The binder covered a patch of the bacterial large ribosomal subunit protein uL22 made of two helical stretches and their adjoining loops, where aromatic and aliphatic side chains lie among polar and charged ones. The binder was a nanobody, and both chains are numbered sequentially here, without an antibody numbering scheme. All structures and binding effects were computed, and none was measured.

Target sequence: MEVRAIYKMARISPFKSRDVARSIKGMDARDAFNVLAFYPKKAARLIRKTLGSAIANAENNHNLRAQDLYVKGVFVDEGPKFRRYQPKARGSAGIIRKRTAHICVVLDEKENKS

Starting nanobody: QGQLVESGGGLVQPGGSLRLSCADAGSSNDFLMMGWYRQAPGKERELVARISSAGSTGYADFVKGRFTISRDNAKSTLYLQMNSLKPEDTAMYYCAKLVRDPSGNFYIYWGQGTRVTVSA

Folding the sequences together gives this model.
């Protein structure tokens, strides 16, 4: 059974985030959570937050235990750009675009163990 | 080959000191990070201190100034010098080693833990 969480509108580079994402694929969910605490990068911090949400979703909504989950995948896609109203001189409004990304963490159940 | 063995835990009075050791009985120089985690009863495991293979260190806010992490590369042994111990430091302390395998994936090894008890 897959369980997922999404952190929308993250202010991160998809490129830099994908190295971290690739590095934790297949890892036990609790181990990944601890490993991301080691890594002194913004991407690791945000992915760790998203992973925490996915674990909570699994526990609260699906009655799964974190010890039975692994990271099936972590995906970072470019999100919609923010439209930000910014006044310009003399009667016109400017719109500037702010980069966003979506971080999706997918957990799945491990193989049965005795 | 990746087995970590902790030692040095025990019972100590508040204000006392302990030195934890973690012997890496396997291949010892191929890590990204090593560190100490602790887990008190009823709480989640939390990072205490970390050291990179290049020697860069980091500490959790609650231990800053009281604990010192170090590693002896020749002996493949990680240390945690704990001074000014407080009752809230009572926990099982675990050694951890992070490696990156040839495919680029992270892999973490855990030790069995050593108990630290701080009480009058």
């Amino acid at each position: 059974m897959e369980v997922r969480a999404i952190y929308k509108m993250a202010r991160i580079s998809p490129f830099k985030s994908r190295d971290v994402a690739r590095s934790i694929k297949g890892m036990d969910a609790r181990d990944a959570f601890n490993v991301l605490a080691f890594y002194p990068k913004k991407a690791a911090r945000l992915i760790r937050k998203t992973l925490g949400s996915a674990i909570a979703n699994a526990e609260n909504n699906h009655n799964l235990r974190a010890q039975d989950l692994y990271v099936k995948g972590v995906f970072v896609d470019e999100g919609p750009k923010f439209r930000r109203y910014q006044p310009k001189a003399r009667g016109s409004a400017g719109i500037i675009r702010k980069r966003t990304a979506h971080i999706c963490v997918v957990l799945d159940e491990k193989e049965n163990k005795s | 080959q990746g087995q970590l063995v902790e030692s040095g835990g025990g019972l100590v009075q508040p204000g006392g000191s302990l030195r934890l050791s973690c012997a890496d009985a396997g291949s010892s120089n191929d890590f990204l990070m090593m560190g100490w985690y602790r887990q008190a009863p009823g709480k989640e495991r939390e990072l205490v201190a970390r050291i990179s293979s290049a020697g860069s260190t980091g500490y959790a806010d609650f231990v800053k100034g009281r604990f010192t992490i170090s590693r002896d590369n020749a002996k493949s042994t990680l240390y945690l010098q704990m001074n000014s111990l407080k009752p809230e430091d009572t926990a099982m302390y675990y050694c951890a080693k992070l490696v990156r395998d040839p495919s680029g994936n992270f892999y973490i090894y855990w030790g069995q833990g050593t108990r630290v008890t701080v009480s009058a």

Each variant was built on the template, meaning the best design up to that point.

## Variant 1: M34R, G35M, F106S

Predicted affinity decreased with M34R and G35M in CDR1 and F106S in CDR3. The binder's Phe106 had rested against target Ser23, Ile24, Val35 and Tyr39, a largely nonpolar surface that serine is too small to cover. The variant could not be placed reliably, so its contacts were unknown, and the bulkier CDR1 residues may have shared the blame.

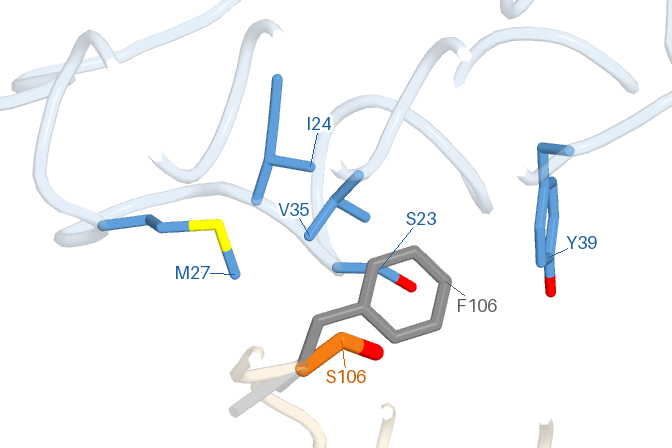
F106S overlaid on the template's pose, with the old side chain gray, the new one orange, and target Ser23, Ile24, Met27, Val35 and Tyr39 blue. In every panel, a dashed line is a polar contact in that particular model; a bond that most other predictions lack is treated as absent in the text.

## Variant 2: G35I, R100L, N105E, F106S

Combining G35I with the CDR3 substitutions R100L, N105E and F106S was strongly disfavored by the calculation. The binder's Arg100 had formed a salt bridge with target Asp19 and hydrogen bonds to Ser23 and Tyr39, none of which a leucine side chain can make. No dependable pose emerged to show how this weighed against losing the ring at 106.

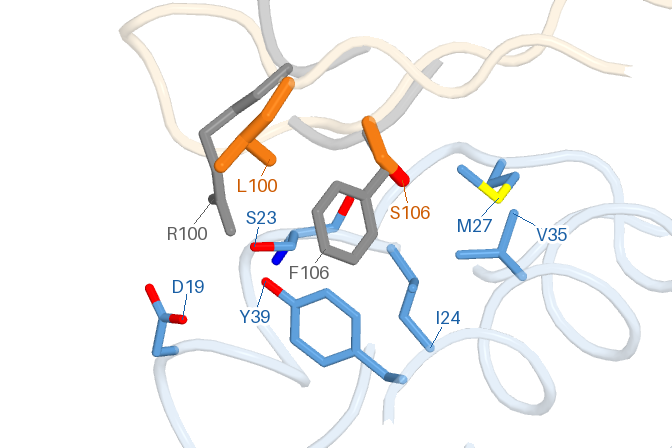
F106S and R100L overlaid on the template's pose, near target Asp19, Ser23 and Tyr39.

## Variant 3: M33F, N105R, F106L

M33F in CDR1, with N105R and F106L, was predicted to strengthen binding, and this variant became the template. Phe33 lay against target Phe38 as methionine had, now pairing two aromatic rings. Leu106 kept contact with target Ser23 and Tyr39, while Arg105 found no stable partner.

Position 106 lost its backbone hydrogen bond to target Ser23, and the binder's Arg100 lost its bonds to target Asp19 and Ser23. The contacts therefore did not readily explain the gain.

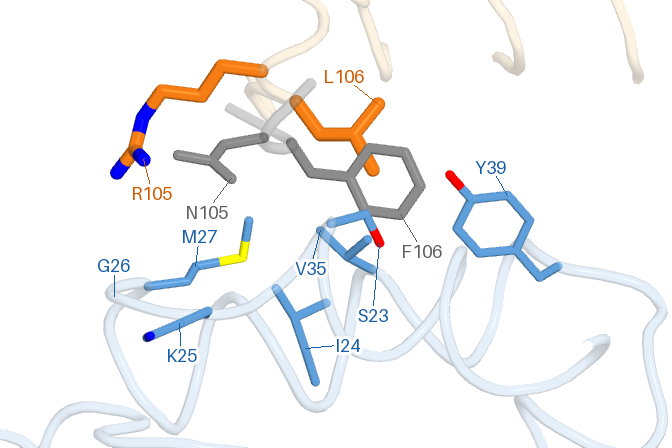
F106L and N105R beside target Ser23, Lys25, Val35 and Tyr39.

## Variant 4: F33A, P102S, R105Q, Y107N

With F33A, P102S, R105Q and Y107N, predicted affinity decreased sharply. Of the replaced residues, only Phe33 had steadily touched the target, at Phe38. Removing its ring was one plausible cause, but the new pose was uncertain and the three CDR3 changes could not be ruled out.

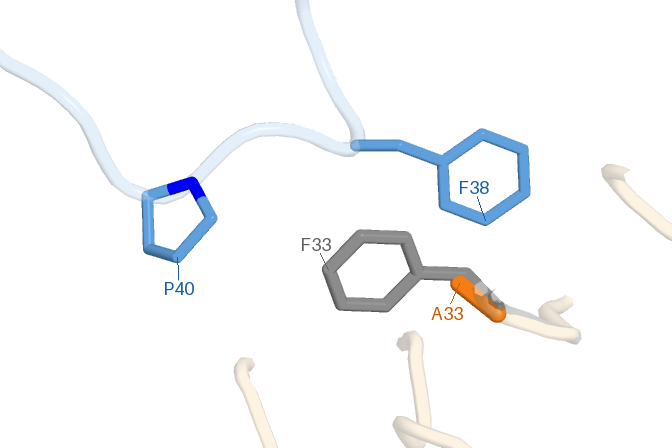
F33A overlaid on the template's pose, beside target Phe38 and Pro40.

## Variant 5: F33Y, R50K, L98D, R105Q

The variant carrying F33Y, R50K, L98D and R105Q was far inferior by the score. The binder's Phe33, Arg50 in CDR2 and Leu98 in CDR3 had gathered around target Phe38, with Leu98 also reaching Val35. Burying an aspartate's charge against such nonpolar groups is usually costly, although no trustworthy pose was available to support that reading.

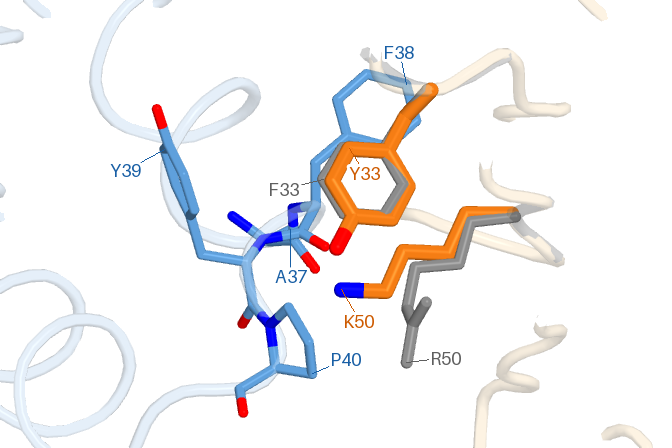
R50K and F33Y overlaid on the template's pose, along target Ala37 to Pro40.

## Variant 6: L32E, P102S, Y107H, I108P

Predicted affinity increased with L32E, P102S, Y107H and I108P, and all four were carried forward. In CDR1, Leu32 had only grazed target Tyr39, whereas Glu32 lay against it and formed a hydrogen bond. In CDR3, Pro108 kept isoleucine's contacts with target Asp31 and Val35 and traded Phe38 for Met27. Neither Ser102 nor His107 engaged the target steadily.

The binder's Arg100 and Leu106 also regained their hydrogen bonds to target Ser23. Proline restricts the backbone and may have settled the loop, but its contribution was not isolated.

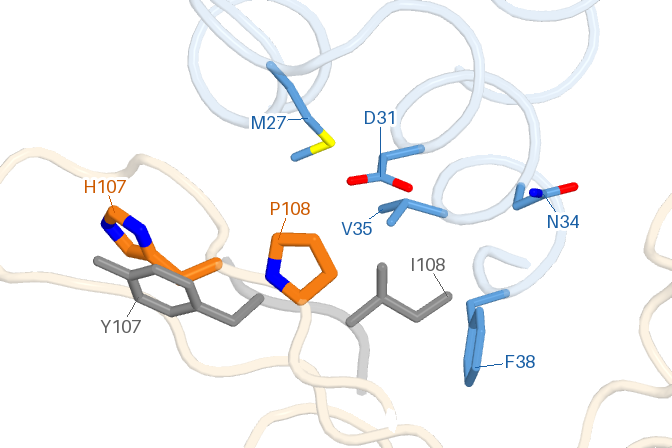
I108P and Y107H with target Met27, Asp31, Val35 and Phe38.

## Variant 7: M34V, R50Q, S103W, P108A

Together, M34V, R50Q, S103W and P108A were predicted to diminish binding greatly. The binder's Arg50 had lain along target Phe38 and hydrogen-bonded to its backbone, a double role that the shorter glutamine might not fill. Alanine also removed proline's constraint at 108. With the pose unresolved, both explanations stayed tentative.

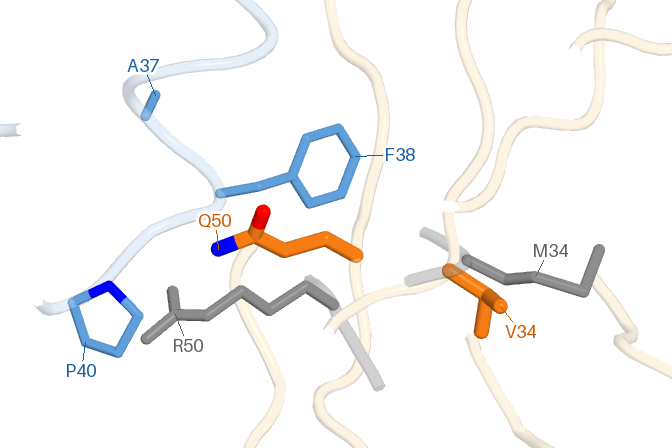
R50Q and M34V near target Ala37, Phe38 and Pro40.

## Variant 8: M34I, G35V, R100V, G104D

The calculation heavily disfavored M34I, G35V, R100V and G104D as a set. Valine could not reproduce the hydrogen bonds from the binder's Arg100 to target Ser23 and Tyr39. Replacing two glycines may also have caused crowding or backbone strain, though the modelled complex was too uncertain to tell.

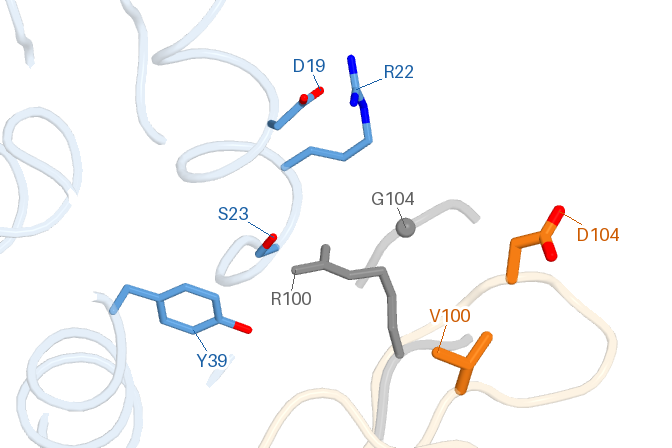
R100V and G104D overlaid on the template's pose, near target Asp19, Arg22, Ser23 and Tyr39.

## Variant 9: R105E

R105E alone was predicted to weaken binding severely. The binder's Arg105 had sat near target Lys25, so reversing its charge might have been expected to replace repulsion with attraction. Instead, the variant had no reliable pose. Simple charge pairing did not explain this result.

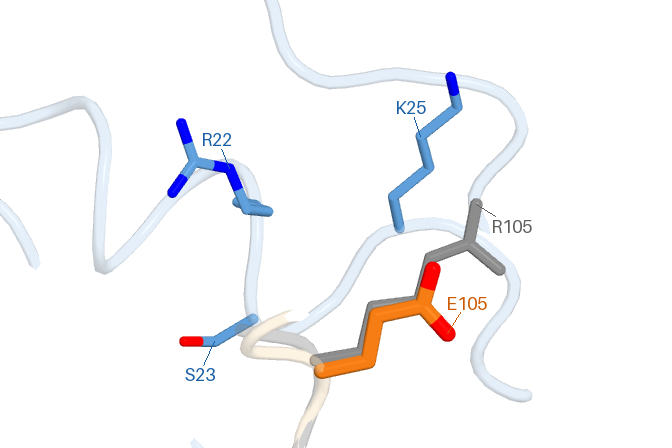
R105E beside target Arg22, Ser23 and Lys25.

## Variant 10: S103R

S103R left predicted affinity essentially unchanged, and the template was kept. Serine and arginine alike only brushed target Arg22, suggesting that this CDR3 position was peripheral enough to accept a long, charged side chain.

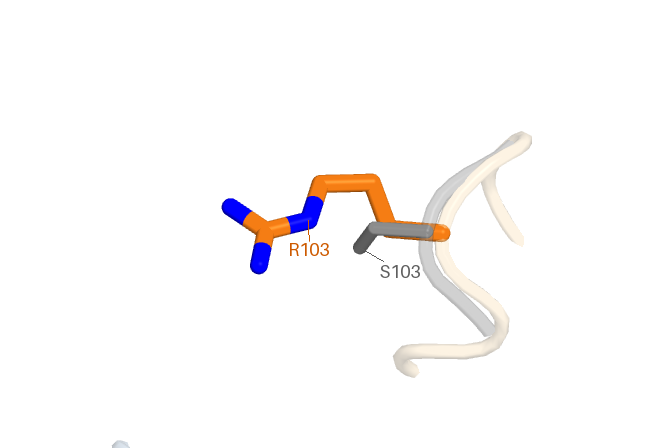
S103R, with no target residue close enough to be drawn.

## Variant 11: E32D, F33A, R105Q, P108L

A large decrease in predicted affinity followed E32D, F33A, R105Q and P108L. Asp32, one methylene shorter than glutamate, lost the hydrogen bond and packing with target Tyr39. Ala33 still touched target Phe38 but no longer Tyr39, and Leu108 kept target Val35 while losing Met27 and Asp31. Gln105 only skimmed the surface. The interface thinned in several places, so no single substitution could be blamed.

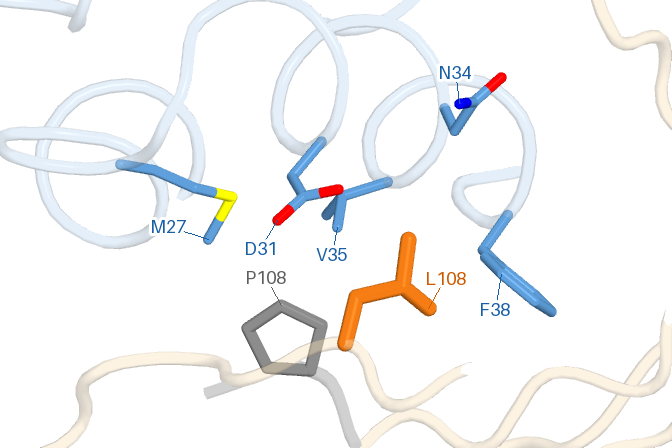
P108L with target Met27, Asp31, Asn34 and Val35.

## Variant 12: P108Y

On its own, P108Y was far inferior by the score. The binder's compact Pro108 had fitted against target Met27, Asp31 and Val35. Tyrosine may have been too bulky there or may have loosened the loop, and no credible pose distinguished these possibilities.

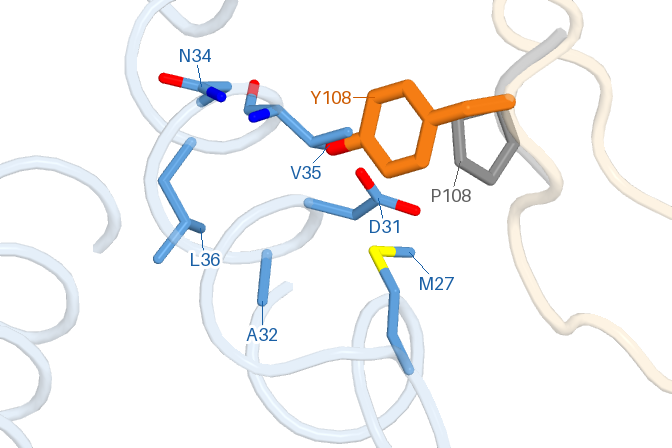
P108Y overlaid on the template's pose, among target Met27, Asp31 and Val35.

## Variant 13: S52D

S52D in CDR2 was predicted to boost binding and entered the template. Neither serine nor aspartate made steady contact with the target. Elsewhere, the binder's Phe33 gained packing with target Pro40, and its Ala96 with target Phe38. Meanwhile Glu32 let go of target Tyr39, and Arg100 lost its hydrogen bond to target Ser23. The benefit was presumably indirect, perhaps a small shift that improved the nonpolar fit.

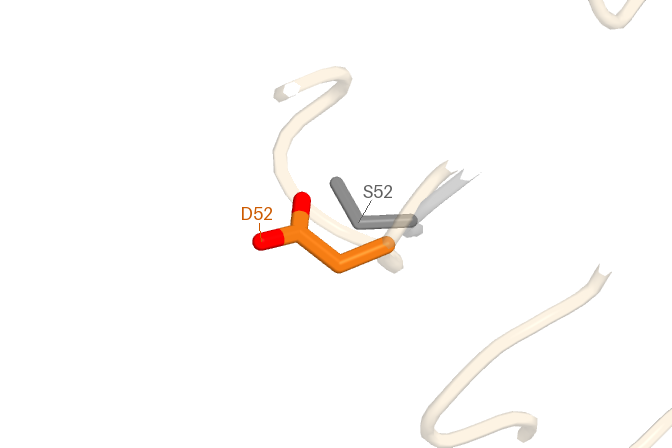
S52D, with no target residue near enough to appear.

## Variant 14: S103R, R105Q, P108L

S103R, R105Q and P108L were jointly disfavored by the calculation. In the new template, Arg105 had hydrogen-bonded to the backbone of target Lys25, which Gln105 hardly reached. Leu108 preserved proline's contacts with target Asp31 and Val35. The binder's Glu32 recovered its hold on target Tyr39, but Arg100 lost its bond there, and the packing gained with S52D disappeared.

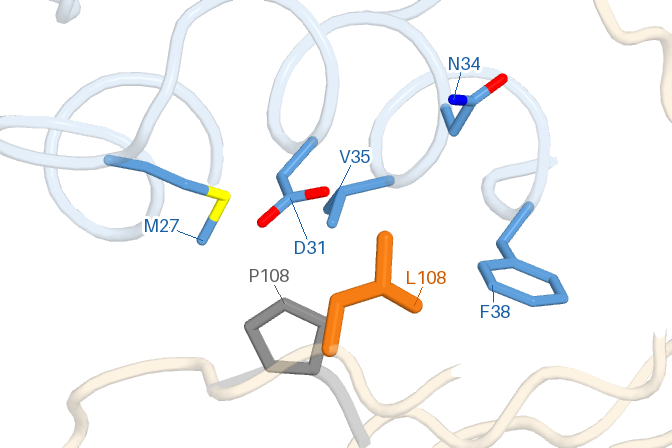
P108L near target Asp31, Asn34, Val35 and Phe38.

## Variant 15: F33A, L106F, P108L

Predicted affinity decreased steeply with F33A, L106F and P108L. The restored Phe106 covered more than leucine had, adding target Met27 and Val35. However, Ala33 lost target Tyr39 and Pro40, and Leu108 lost target Asp31. These losses may have outweighed both the broader packing and new hydrogen bonds to target Ser23.

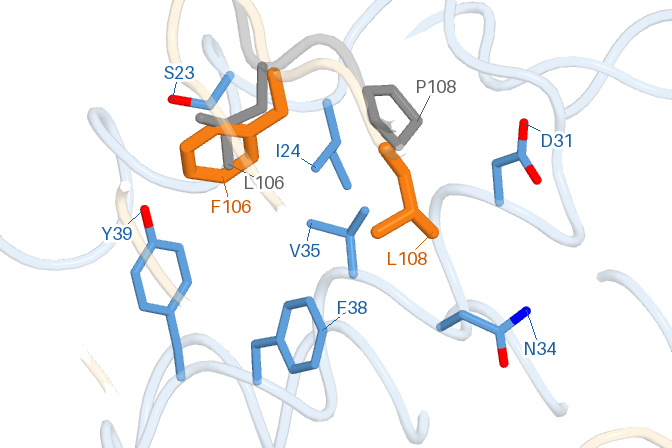
L106F and P108L with target Ser23, Asp31, Val35 and Tyr39.

## Variant 16: R105Q

By itself, R105Q was predicted to weaken binding greatly. Gln105 kept the hydrogen bond to the backbone of target Lys25, so the local contacts did not explain the drop. Farther away, the binder's Phe33 lost target Pro40 and its Trp110 lost target Val35, hinting at a change in overall seating.

R105Q may thus have contributed to the earlier decreases in variants that contained it. Yet variant 14 carried it with a smaller penalty, a reminder that the effects of substitutions need not add up.

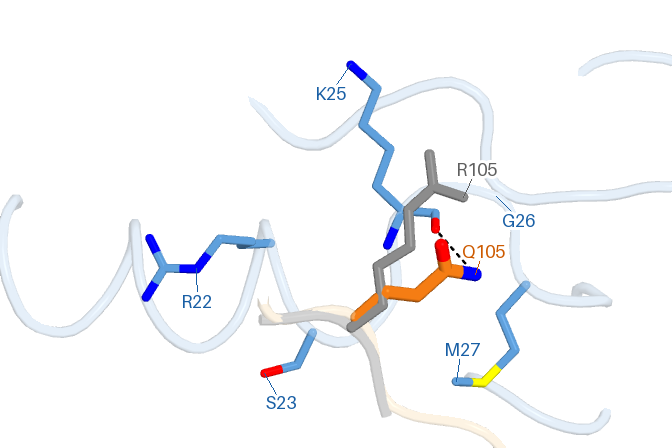
R105Q beside target Ser23, Lys25, Gly26 and Met27.

## The resulting design

Variant 13 was the best overall, far superior to the starting nanobody by the score and with a confidently predicted interface. It carried L32E, M33F, S52D, P102S, N105R, F106L, Y107H and I108P.

Final sequence: QGQLVESGGGLVQPGGSLRLSCADAGSSNDFEFMGWYRQAPGKERELVARIDSAGSTGYADFVKGRFTISRDNAKSTLYLQMNSLKPEDTAMYYCAKLVRDSSGRLHPYWGQGTRVTVSA

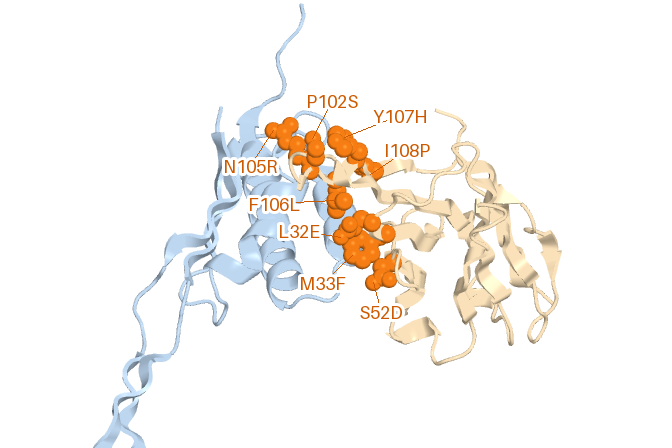
The whole final complex, with the target pale blue, the binder pale orange and the side chains that differ from the start as orange spheres.

## What the predictions favored

The predictions favored a binder that enclosed target Phe38 in mostly nonpolar packing, supplied by an aromatic Phe33 and aliphatic Leu47, Ala96 and Leu98, with the long Arg50 adding a hydrogen bond to the target backbone. The binder's compact Pro108 and framework Trp110 covered target Asp31 and Val35. Its hydrophobic Leu106 lay against target Ser23 and Tyr39, while its Arg100 hydrogen-bonded to that tyrosine.

Single substitutions gave the clearest preferences in the binder: arginine over glutamine or glutamate at 105, proline over tyrosine at 108, and aspartate over serine at 52, with either serine or arginine accepted at 103. On the weaker evidence of combined substitutions, the predictions argued against alanine at 33, serine at 106, aspartate at 98, larger residues in place of Gly35, and shorter ones in place of Arg50 or Arg100.